# Reading an antibody interface on mouse Skint11

The starting design is an antibody Fv set against the Ig-like V-type domain of mouse Selection and upkeep of intraepithelial T-cells protein 11 (Skint11). All structures and outcomes here are a structural model's predictions, plausible but untested.

Target: LDIQINTQIPDTEEGVLVECTAESLFPPAEMTWRDSKGNIIPPSSTFDSQDRAGLLCLKSTILLKNRTEGPITCSIYNKTTNQEKRRSII

Starting design: VH: EVQLQQSGAELVRAGSSVKMSCKASGYTFIVYAMNWVKQRPGQGLEWIGYILPYYDETKYNEKFKGKTTLTVDKSSSTAYMQLRSLTSEDSAVYFCARGSLYLRGNSFDYWGQGTTLTVSS VL: DIQMTQTTSSLSASLGDRVTISCRASQDIDDRLNWYQQKPDGTVSLLIYYASVLQSGVPSRFSGSGSGTDYSLTISNLEQEDIATYFCQQGLSLPYTFGGGTKLEIK

This is the structural model for those sequences.
Amino acid sequence: LDIQINTQIPDTEEGVLVECTAESLFPPAEMTWRDSKGNIIPPSSTFDSQDRAGLLCLKSTILLKNRTEGPITCSIYNKTTNQEKRRSII
Amino acid sequence: EVQLQQSGAELVRAGSSVKMSCKASGYTFIVYAMNWVKQRPGQGLEWIGYILPYYDETKYNEKFKGKTTLTVDKSSSTAYMQLRSLTSEDSAVYFCARGSLYLRGNSFDYWGQGTTLTVSS
Amino acid sequence: DIQMTQTTSSLSASLGDRVTISCRASQDIDDRLNWYQQKPDGTVSLLIYYASVLQSGVPSRFSGSGSGTDYSLTISNLEQEDIATYFCQQGLSLPYTFGGGTKLEIK
């Protein structure tokens, strides 16, 4: 399980788009963004797909209009196994 | 615990406007979309729109554009829906409902108790 | 707009029965199908999301199934508290739309 985080500056909006991607996830799985204080950052866009084996690919993009005061964290949580994987970025 | 407390029943004259409220508690208000849903007596449910305060984003069902304005007061964790140019077809129960953050399915995981609107001629 | 159809508008069953409520979408909604319960007092709650995932706090006698355009809600071991109207809702695309509801009564 690898969490990938990519950033880009959108052509037509102020701010930075930050996309979290994770593949080959056993369902059910959730993907959540949090700021350094632990508050949820809601996604501005999402994507999900499921392959023939039932494994998920999840993507969640947030739009950061203001500089954050610390790292932001993308977390993958599986409700069945109660397991969580995380990756942070400044 | 998550709670959505809606304002009381309204009896208003046709042609006027009404503004109803939905006060949220038990969660971080600005990170969840607040949806509004209409139910006429003996009828199904109609999605009106949502407002997501974090991005200042509002989406409306095209059927309700021009009729409805969705707003929030972030400091009081309260969502508002205003209906204008009221007719008898606006008589219904109106619910606020919180959009789930689960990525798959766009469900409404908590609902207010509903506000009954009666429009008289 | 995606039309959601619940062809059975009312249904009577006995306590302890297994009941299945059907919902059909006018196009493939890729499992973005949610089920709600509206009690007689008007209270609405989410039962199942993403076609088959049980919402926290919902009894395990509720289950959801289906794919594509055809979905079902099943209530096993029917209890008195299950008297309600049940709505399906698609969450694939705006505007979100609901089925017409299925009213469940106990004989």

Numbering runs sequentially along each chain. Heavy-chain Val31, Tyr54, Tyr55 and Leu101 gather around the target's Ile40–Pro43 loop. In CDR-H3, Tyr102, Leu103 and Arg104 lie against target strands bearing Glu30, Met31, Thr46, Asp48 and Leu58. Light-chain Arg32 forms a salt bridge with target Asp48, and light-chain Tyr49 hydrogen-bonds to target Lys79.

Each variant is compared with the incumbent, the best design so far.

## 1. Heavy-chain L103I

Problem: Suppose L103I is introduced into CDR-H3. What happens to binding?

Solution: It likely improves. Leucine rests on target Met31, Thr46 and Leu58; isoleucine keeps Met31 and Thr46 but trades Leu58 for Asp48. Heavy-chain Arg104 now reaches target Leu56 and Leu58, so branching nearer the backbone may let these neighbours fit better together. This variant becomes the incumbent.

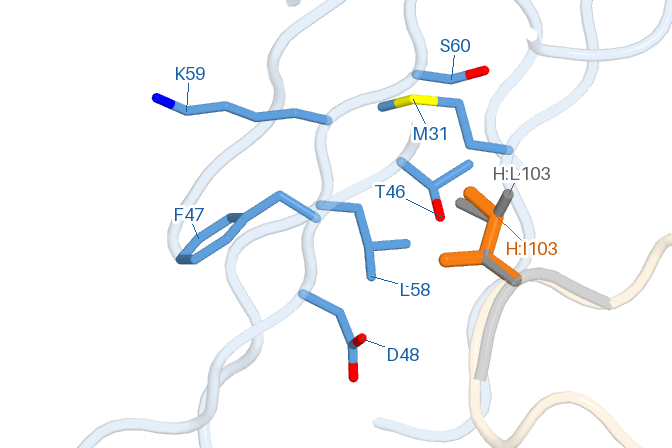
Heavy-chain L103I, old side chain gray and new orange, with target Met31, Thr46, Asp48 and Leu58 in blue. Here and below, any dashes link polar atoms that lie close in one sampled model; the discussion ignores those that don't recur across predictions.

## 2. Heavy-chain G99S

Problem: What is the expected outcome of G99S relative to the incumbent?

Solution: Binding is likely impaired. Neither residue steadily touches the target, yet the pose shifts. Heavy-chain Leu101, Tyr102 and Ile103 lose target Ile40, Glu30 and Met31 respectively, while new contacts form at Pro42 and Pro43. Glycine may permit a CDR-H3 shape that serine disturbs.

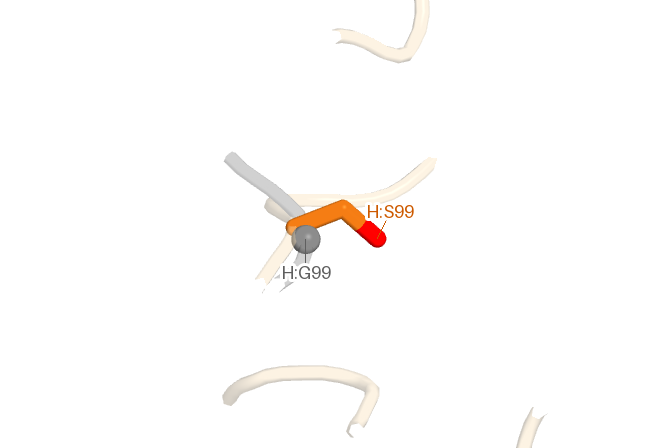
Heavy-chain G99S, with the old binder overlaid on the new pose.

## 3. Heavy-chain L101H

Problem: Is L101H an upgrade?

Solution: No, a large predicted downgrade. Leucine lies against target Ile40, whereas the histidine variant cannot be placed reliably. A polar ring is probably a poor partner for that hydrocarbon side chain.

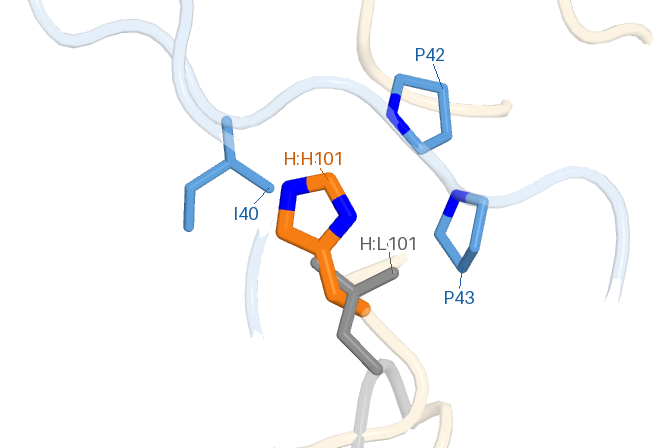
Heavy-chain L101H beside target Ile40, Pro42 and Pro43.

## 4. Heavy-chain G105L

Problem: Suppose G105L enters CDR-H3. How does binding respond?

Solution: It probably weakens. Glycine makes no lasting target contact, leucine only grazes target Glu30, and heavy-chain Tyr55 loses its packing against target Leu63. The added bulk seems to disturb the fit for little return.

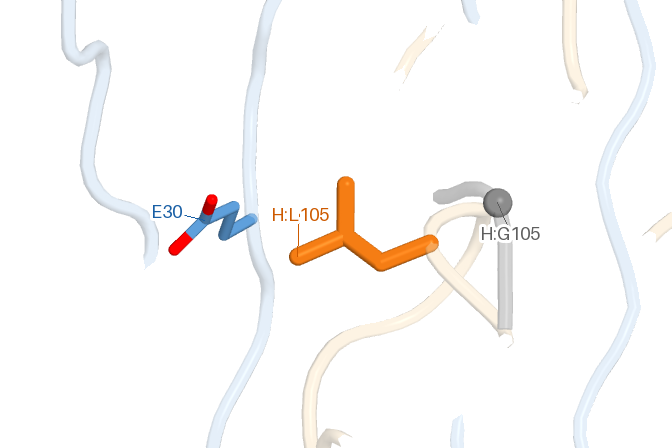
Heavy-chain G105L near target Glu30, with the old binder overlaid on the new pose.

## 5. Heavy-chain Y55F

Problem: How should Y55F, in CDR-H2, compare with the incumbent?

Solution: Binding is likely much impaired. Tyrosine nestles against target Pro42, Pro43, Ser44 and Leu63, hydrogen-bonding to the backbone of Pro42 and Leu63. Phenylalanine lacks only the hydroxyl but yields no dependable pose, suggesting that those bonds anchor the ring.

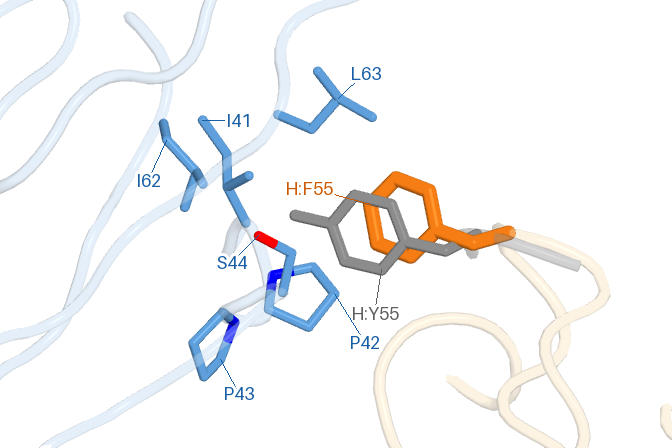
Heavy-chain Y55F overlaid on the earlier pose, near target Pro42, Ser44 and Leu63.

## 6. Heavy-chain Y55L

Problem: Is Y55L an upgrade?

Solution: No, a steep computed downgrade, with the binder's placement uncertain. Leucine is hydrophobic, but offers neither tyrosine's flat ring nor a hydroxyl for the target backbone.

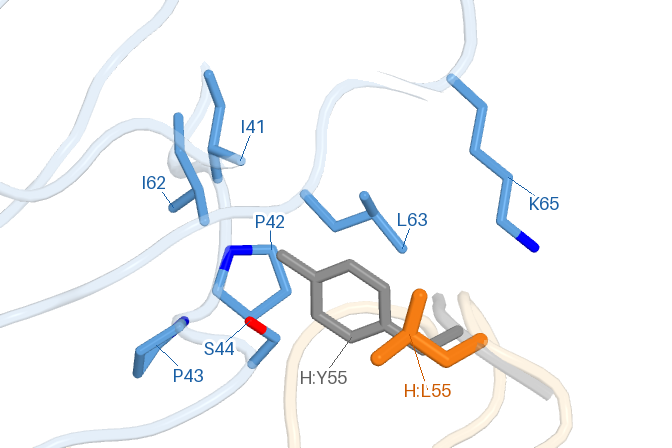
Heavy-chain Y55L overlaid on the earlier pose, near target Pro42 and Leu63.

## 7. Heavy-chain V31W

Problem: Suppose CDR-H1 receives V31W. What happens to binding?

Solution: It probably weakens sharply. Valine sits against target Pro42, and with tryptophan no convincing complex emerges. The indole may be too large for this spot.

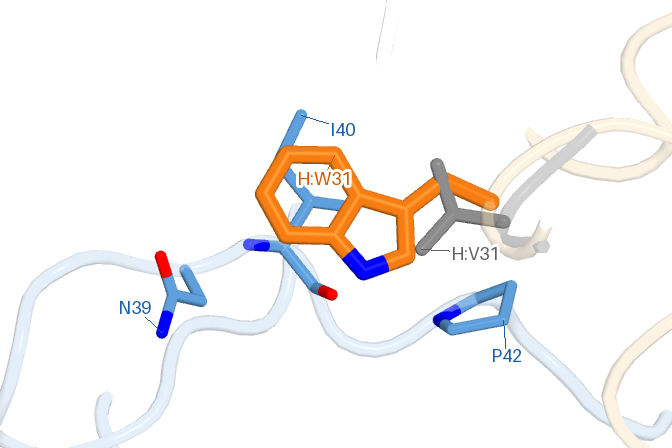
Heavy-chain V31W overlaid on the earlier pose, near target Ile40 and Pro42.

## 8. Light-chain R32N

Problem: What outcome is expected for R32N, in CDR-L1?

Solution: Binding is likely comparable. Arginine forms a salt bridge with target Asp48 and hydrogen-bonds to its backbone; asparagine makes no persistent contact. The pairing appears dispensable, perhaps because exposed charges gain little by leaving water. The incumbent stays.

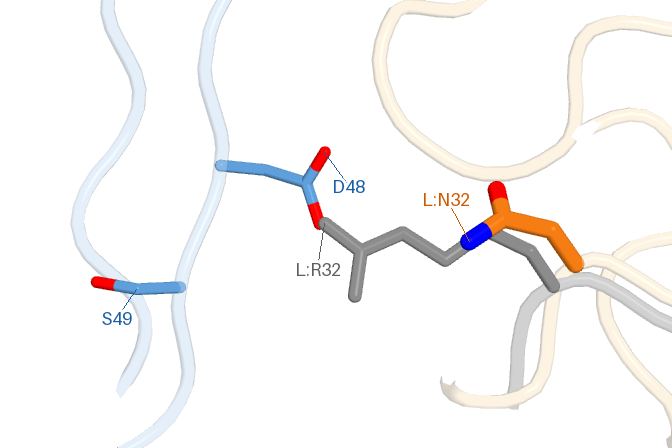
Light-chain R32N beside target Asp48 and Ser49.

## 9. Heavy-chain Y54V

Problem: Is Y54V, in CDR-H2, an upgrade?

Solution: No, a major predicted downgrade. Tyrosine covers target Ile41 and Pro42, while the valine variant finds no reliable pose. Something particular to tyrosine seems to matter, though this substitution changes both shape and polarity.

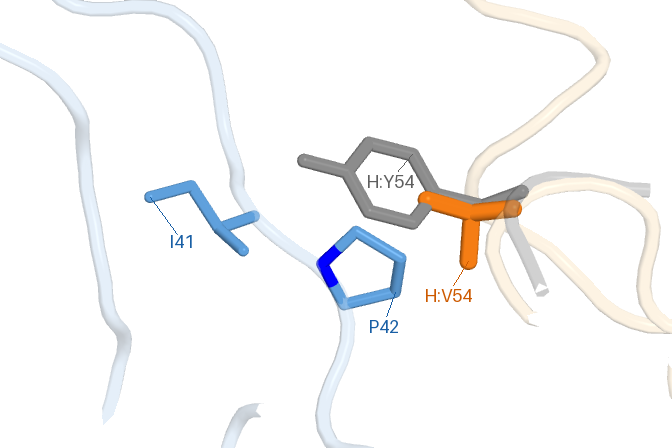
Heavy-chain Y54V overlaid on the earlier pose, near target Ile41 and Pro42.

## 10. Heavy-chain Y55I

Problem: Suppose Y55I is introduced. What becomes of binding?

Solution: It probably weakens greatly, and the pose becomes uncertain. Like leucine, isoleucine has no side-chain group that can hydrogen-bond to the backbone of target Pro42 and Leu63.

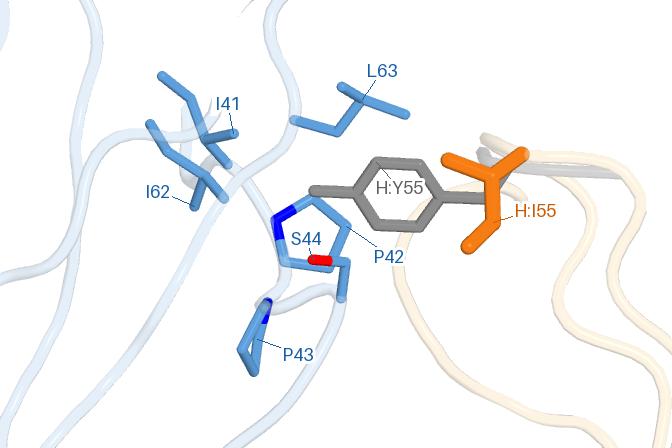
Heavy-chain Y55I overlaid on the earlier pose, near target Pro42 and Leu63.

## 11. Heavy-chain Y55R

Problem: How should Y55R fare against the incumbent?

Solution: Binding is likely severely impaired, with no trustworthy placement. Arginine can donate hydrogen bonds, but it is flexible and charged. The site seems to need tyrosine's combination of a rigid ring and a well-placed hydroxyl.

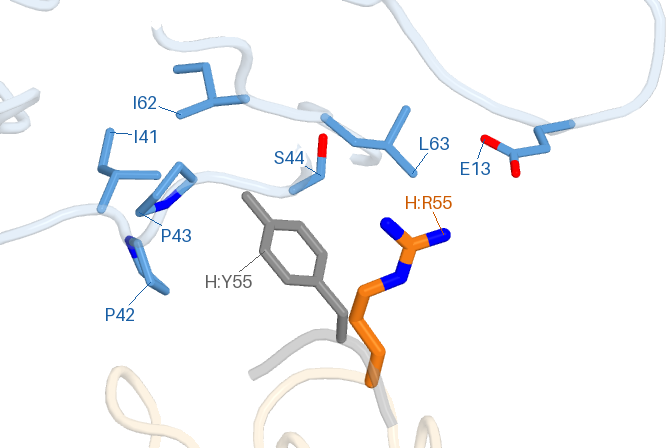
Heavy-chain Y55R overlaid on the earlier pose, near target Glu13, Pro42 and Leu63.

## 12. Heavy-chain R104N

Problem: Is R104N an upgrade?

Solution: No, a large modelled downgrade. Arginine lies along target Asp48, Leu56 and Leu58, forms a salt bridge with Asp48 and hydrogen-bonds to Gln50. Asparagine leaves the pose unresolved, perhaps because a short polar group suits the leucines poorly.

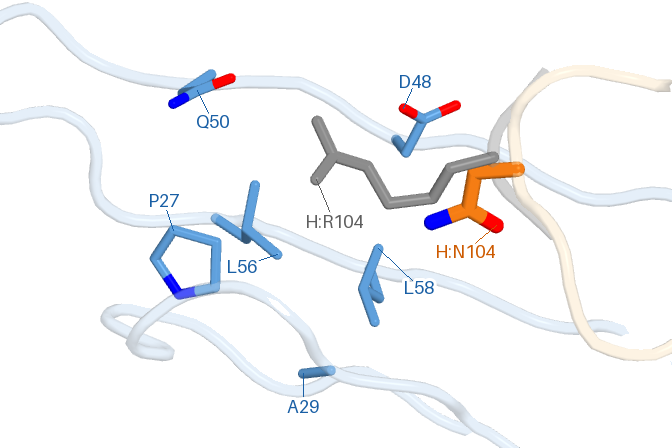
Heavy-chain R104N overlaid on the earlier pose, near target Asp48, Gln50, Leu56 and Leu58.

## 13. Heavy-chain Y54F

Problem: Suppose Y54F is made. What happens to binding?

Solution: It probably weakens drastically, and no credible pose remains. Phenylalanine keeps the ring that lies on target Ile41 and Pro42, so the hydroxyl appears important. The contacts do not explain why, since Tyr54 shows no hydrogen bond to the target.

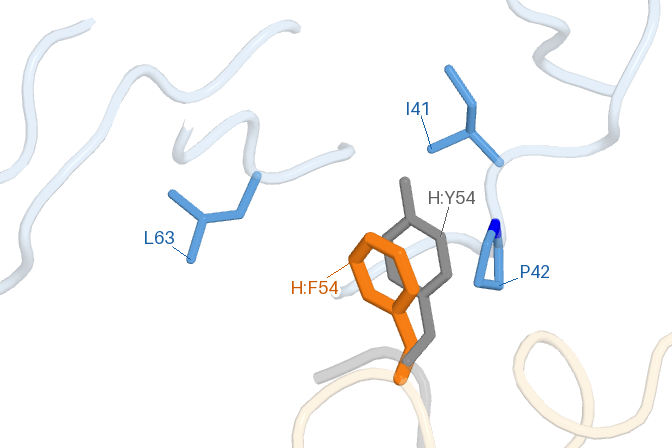
Heavy-chain Y54F overlaid on the earlier pose, near target Ile41, Pro42 and Leu63.

## 14. Heavy-chain T28D

Problem: What is the expected outcome of T28D, in CDR-H1?

Solution: Binding is likely improved. Neither threonine nor aspartate steadily touches the target, so the contacts offer no explanation; an effect on loop shape or overall charge is conceivable. This variant, which also carries L103I, becomes the incumbent.

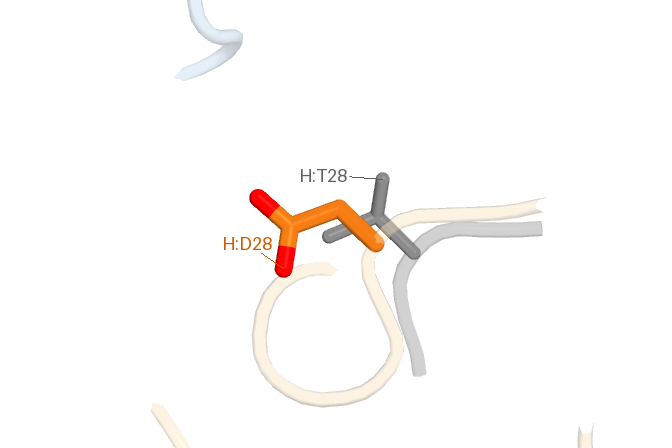
Heavy-chain T28D, with no target residue close enough to draw.

## 15. Heavy-chain Y102G

Problem: Is Y102G an upgrade?

Solution: No, a predicted downgrade. Tyrosine leans on target Glu30, whereas glycine merely brushes Thr46. Heavy-chain Ile103 loses its backbone hydrogen bond to Glu30 and its contact with Met31, while heavy-chain Arg104 stops packing against Asp48 and gains a salt bridge to Glu30. The ring probably helps hold CDR-H3 in position.

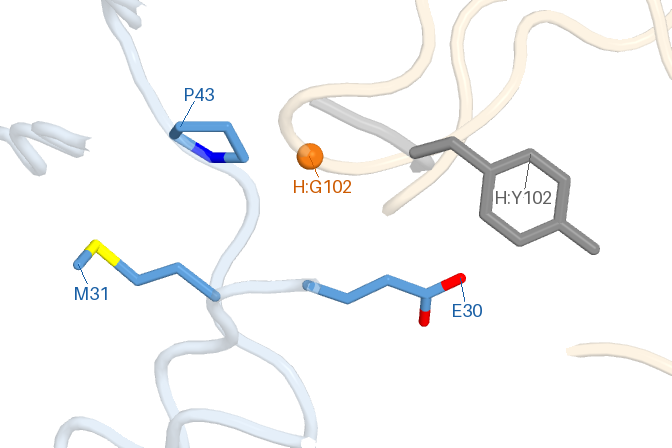
Heavy-chain Y102G near target Glu30, Met31 and Pro43.

## 16. Heavy-chain G99S

Problem: Suppose G99S is tried with T28D present. What happens to binding?

Solution: It probably weakens again. Position 99 still makes no steady contact, but the pose moves: heavy-chain Leu101 swaps target Ile40 for Pro43, and Tyr102 swaps Glu30 for Met31 and Thr32. Ile103's backbone bond to Glu30 also goes. The repeat supports a structural role for glycine.

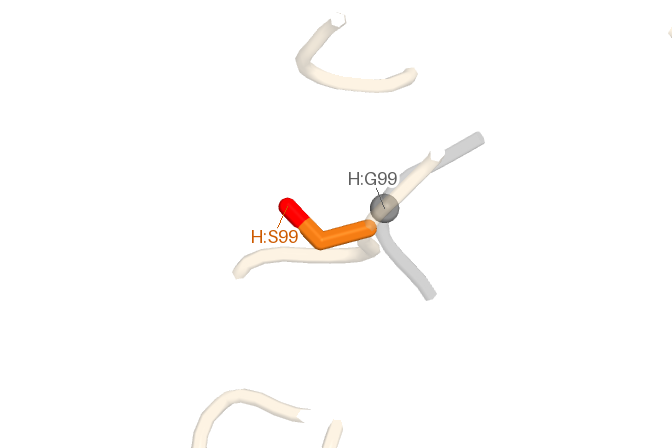
Heavy-chain G99S, with no target residue close enough to draw.

## 17. Heavy-chain R104D

Problem: How should R104D compare with the incumbent?

Solution: Binding is likely far weaker, and the binder has no clear placement. Aspartate would put a negative charge near target Asp48, arginine's salt-bridge partner, and a short polar group beside Leu56 and Leu58.

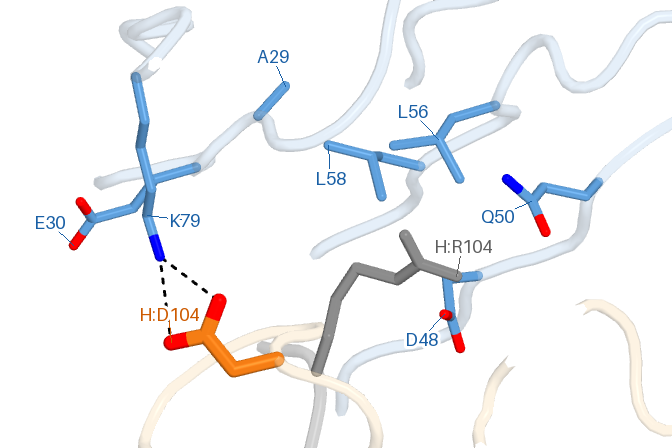
Heavy-chain R104D overlaid on the earlier pose, near target Asp48, Leu56 and Leu58.

## 18. Heavy-chain R104V

Problem: Is R104V an upgrade?

Solution: No, more of a predicted sidegrade. Valine still touches target Asp48 but gives up the salt bridge and both leucines, and heavy-chain Ile103 loses its backbone bond to Glu30. Light-chain Tyr50 and Val53 gain contacts with target Pro27 and Pro28 respectively, possibly compensating. Positive charge thus seems optional; what arginine and valine share, unlike asparagine and aspartate, is a substantial nonpolar portion. The incumbent stays.

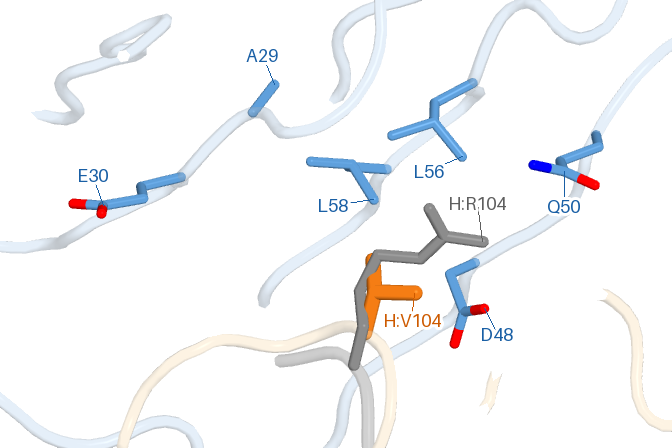
Heavy-chain R104V near target Asp48, Leu56 and Leu58.

## The resulting design

The best design carries heavy-chain L103I and T28D. It is predicted to bind far better than the start, with moderate confidence in the modelled interface.

Final design: VH: EVQLQQSGAELVRAGSSVKMSCKASGYDFIVYAMNWVKQRPGQGLEWIGYILPYYDETKYNEKFKGKTTLTVDKSSSTAYMQLRSLTSEDSAVYFCARGSLYIRGNSFDYWGQGTTLTVSS VL: DIQMTQTTSSLSASLGDRVTISCRASQDIDDRLNWYQQKPDGTVSLLIYYASVLQSGVPSRFSGSGSGTDYSLTISNLEQEDIATYFCQQGLSLPYTFGGGTKLEIK

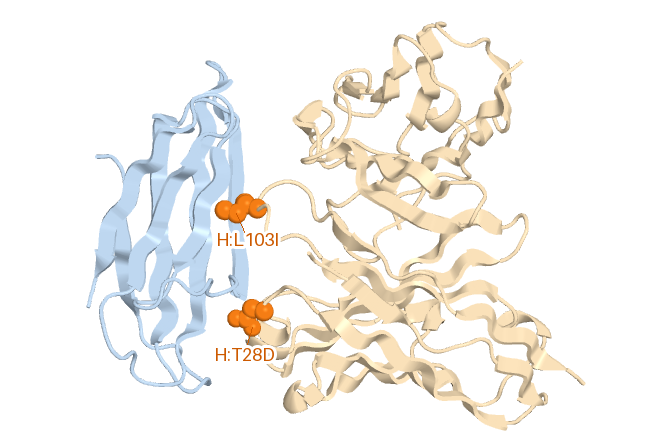
The final complex, target pale blue and binder pale orange, with side chains that differ from the start as orange spheres.

## What this target wants

Around the target's Ile40–Pro43 loop, the predictions favor tyrosine at heavy-chain 54 and 55, the latter bonding to the backbone of Pro42 and Leu63. Even phenylalanine substitutes poorly. They also favor compact valine over tryptophan at heavy-chain 31, and nonpolar leucine over histidine at 101.

Along the target's strands, they favor heavy-chain Tyr102 against Glu30, Ile103 against Met31 and Thr46, and arginine or valine at 104 beside Asp48. Either light-chain Arg32 or heavy-chain Arg104 can give up its salt bridge at little predicted cost, though each is tested only separately. Aspartate is preferred to threonine at heavy-chain 28, for reasons unclear.

The predictions argue against short polar or acidic side chains at heavy-chain 104, and against replacing heavy-chain Gly99 or Gly105, which seem to support the fit without touching the target.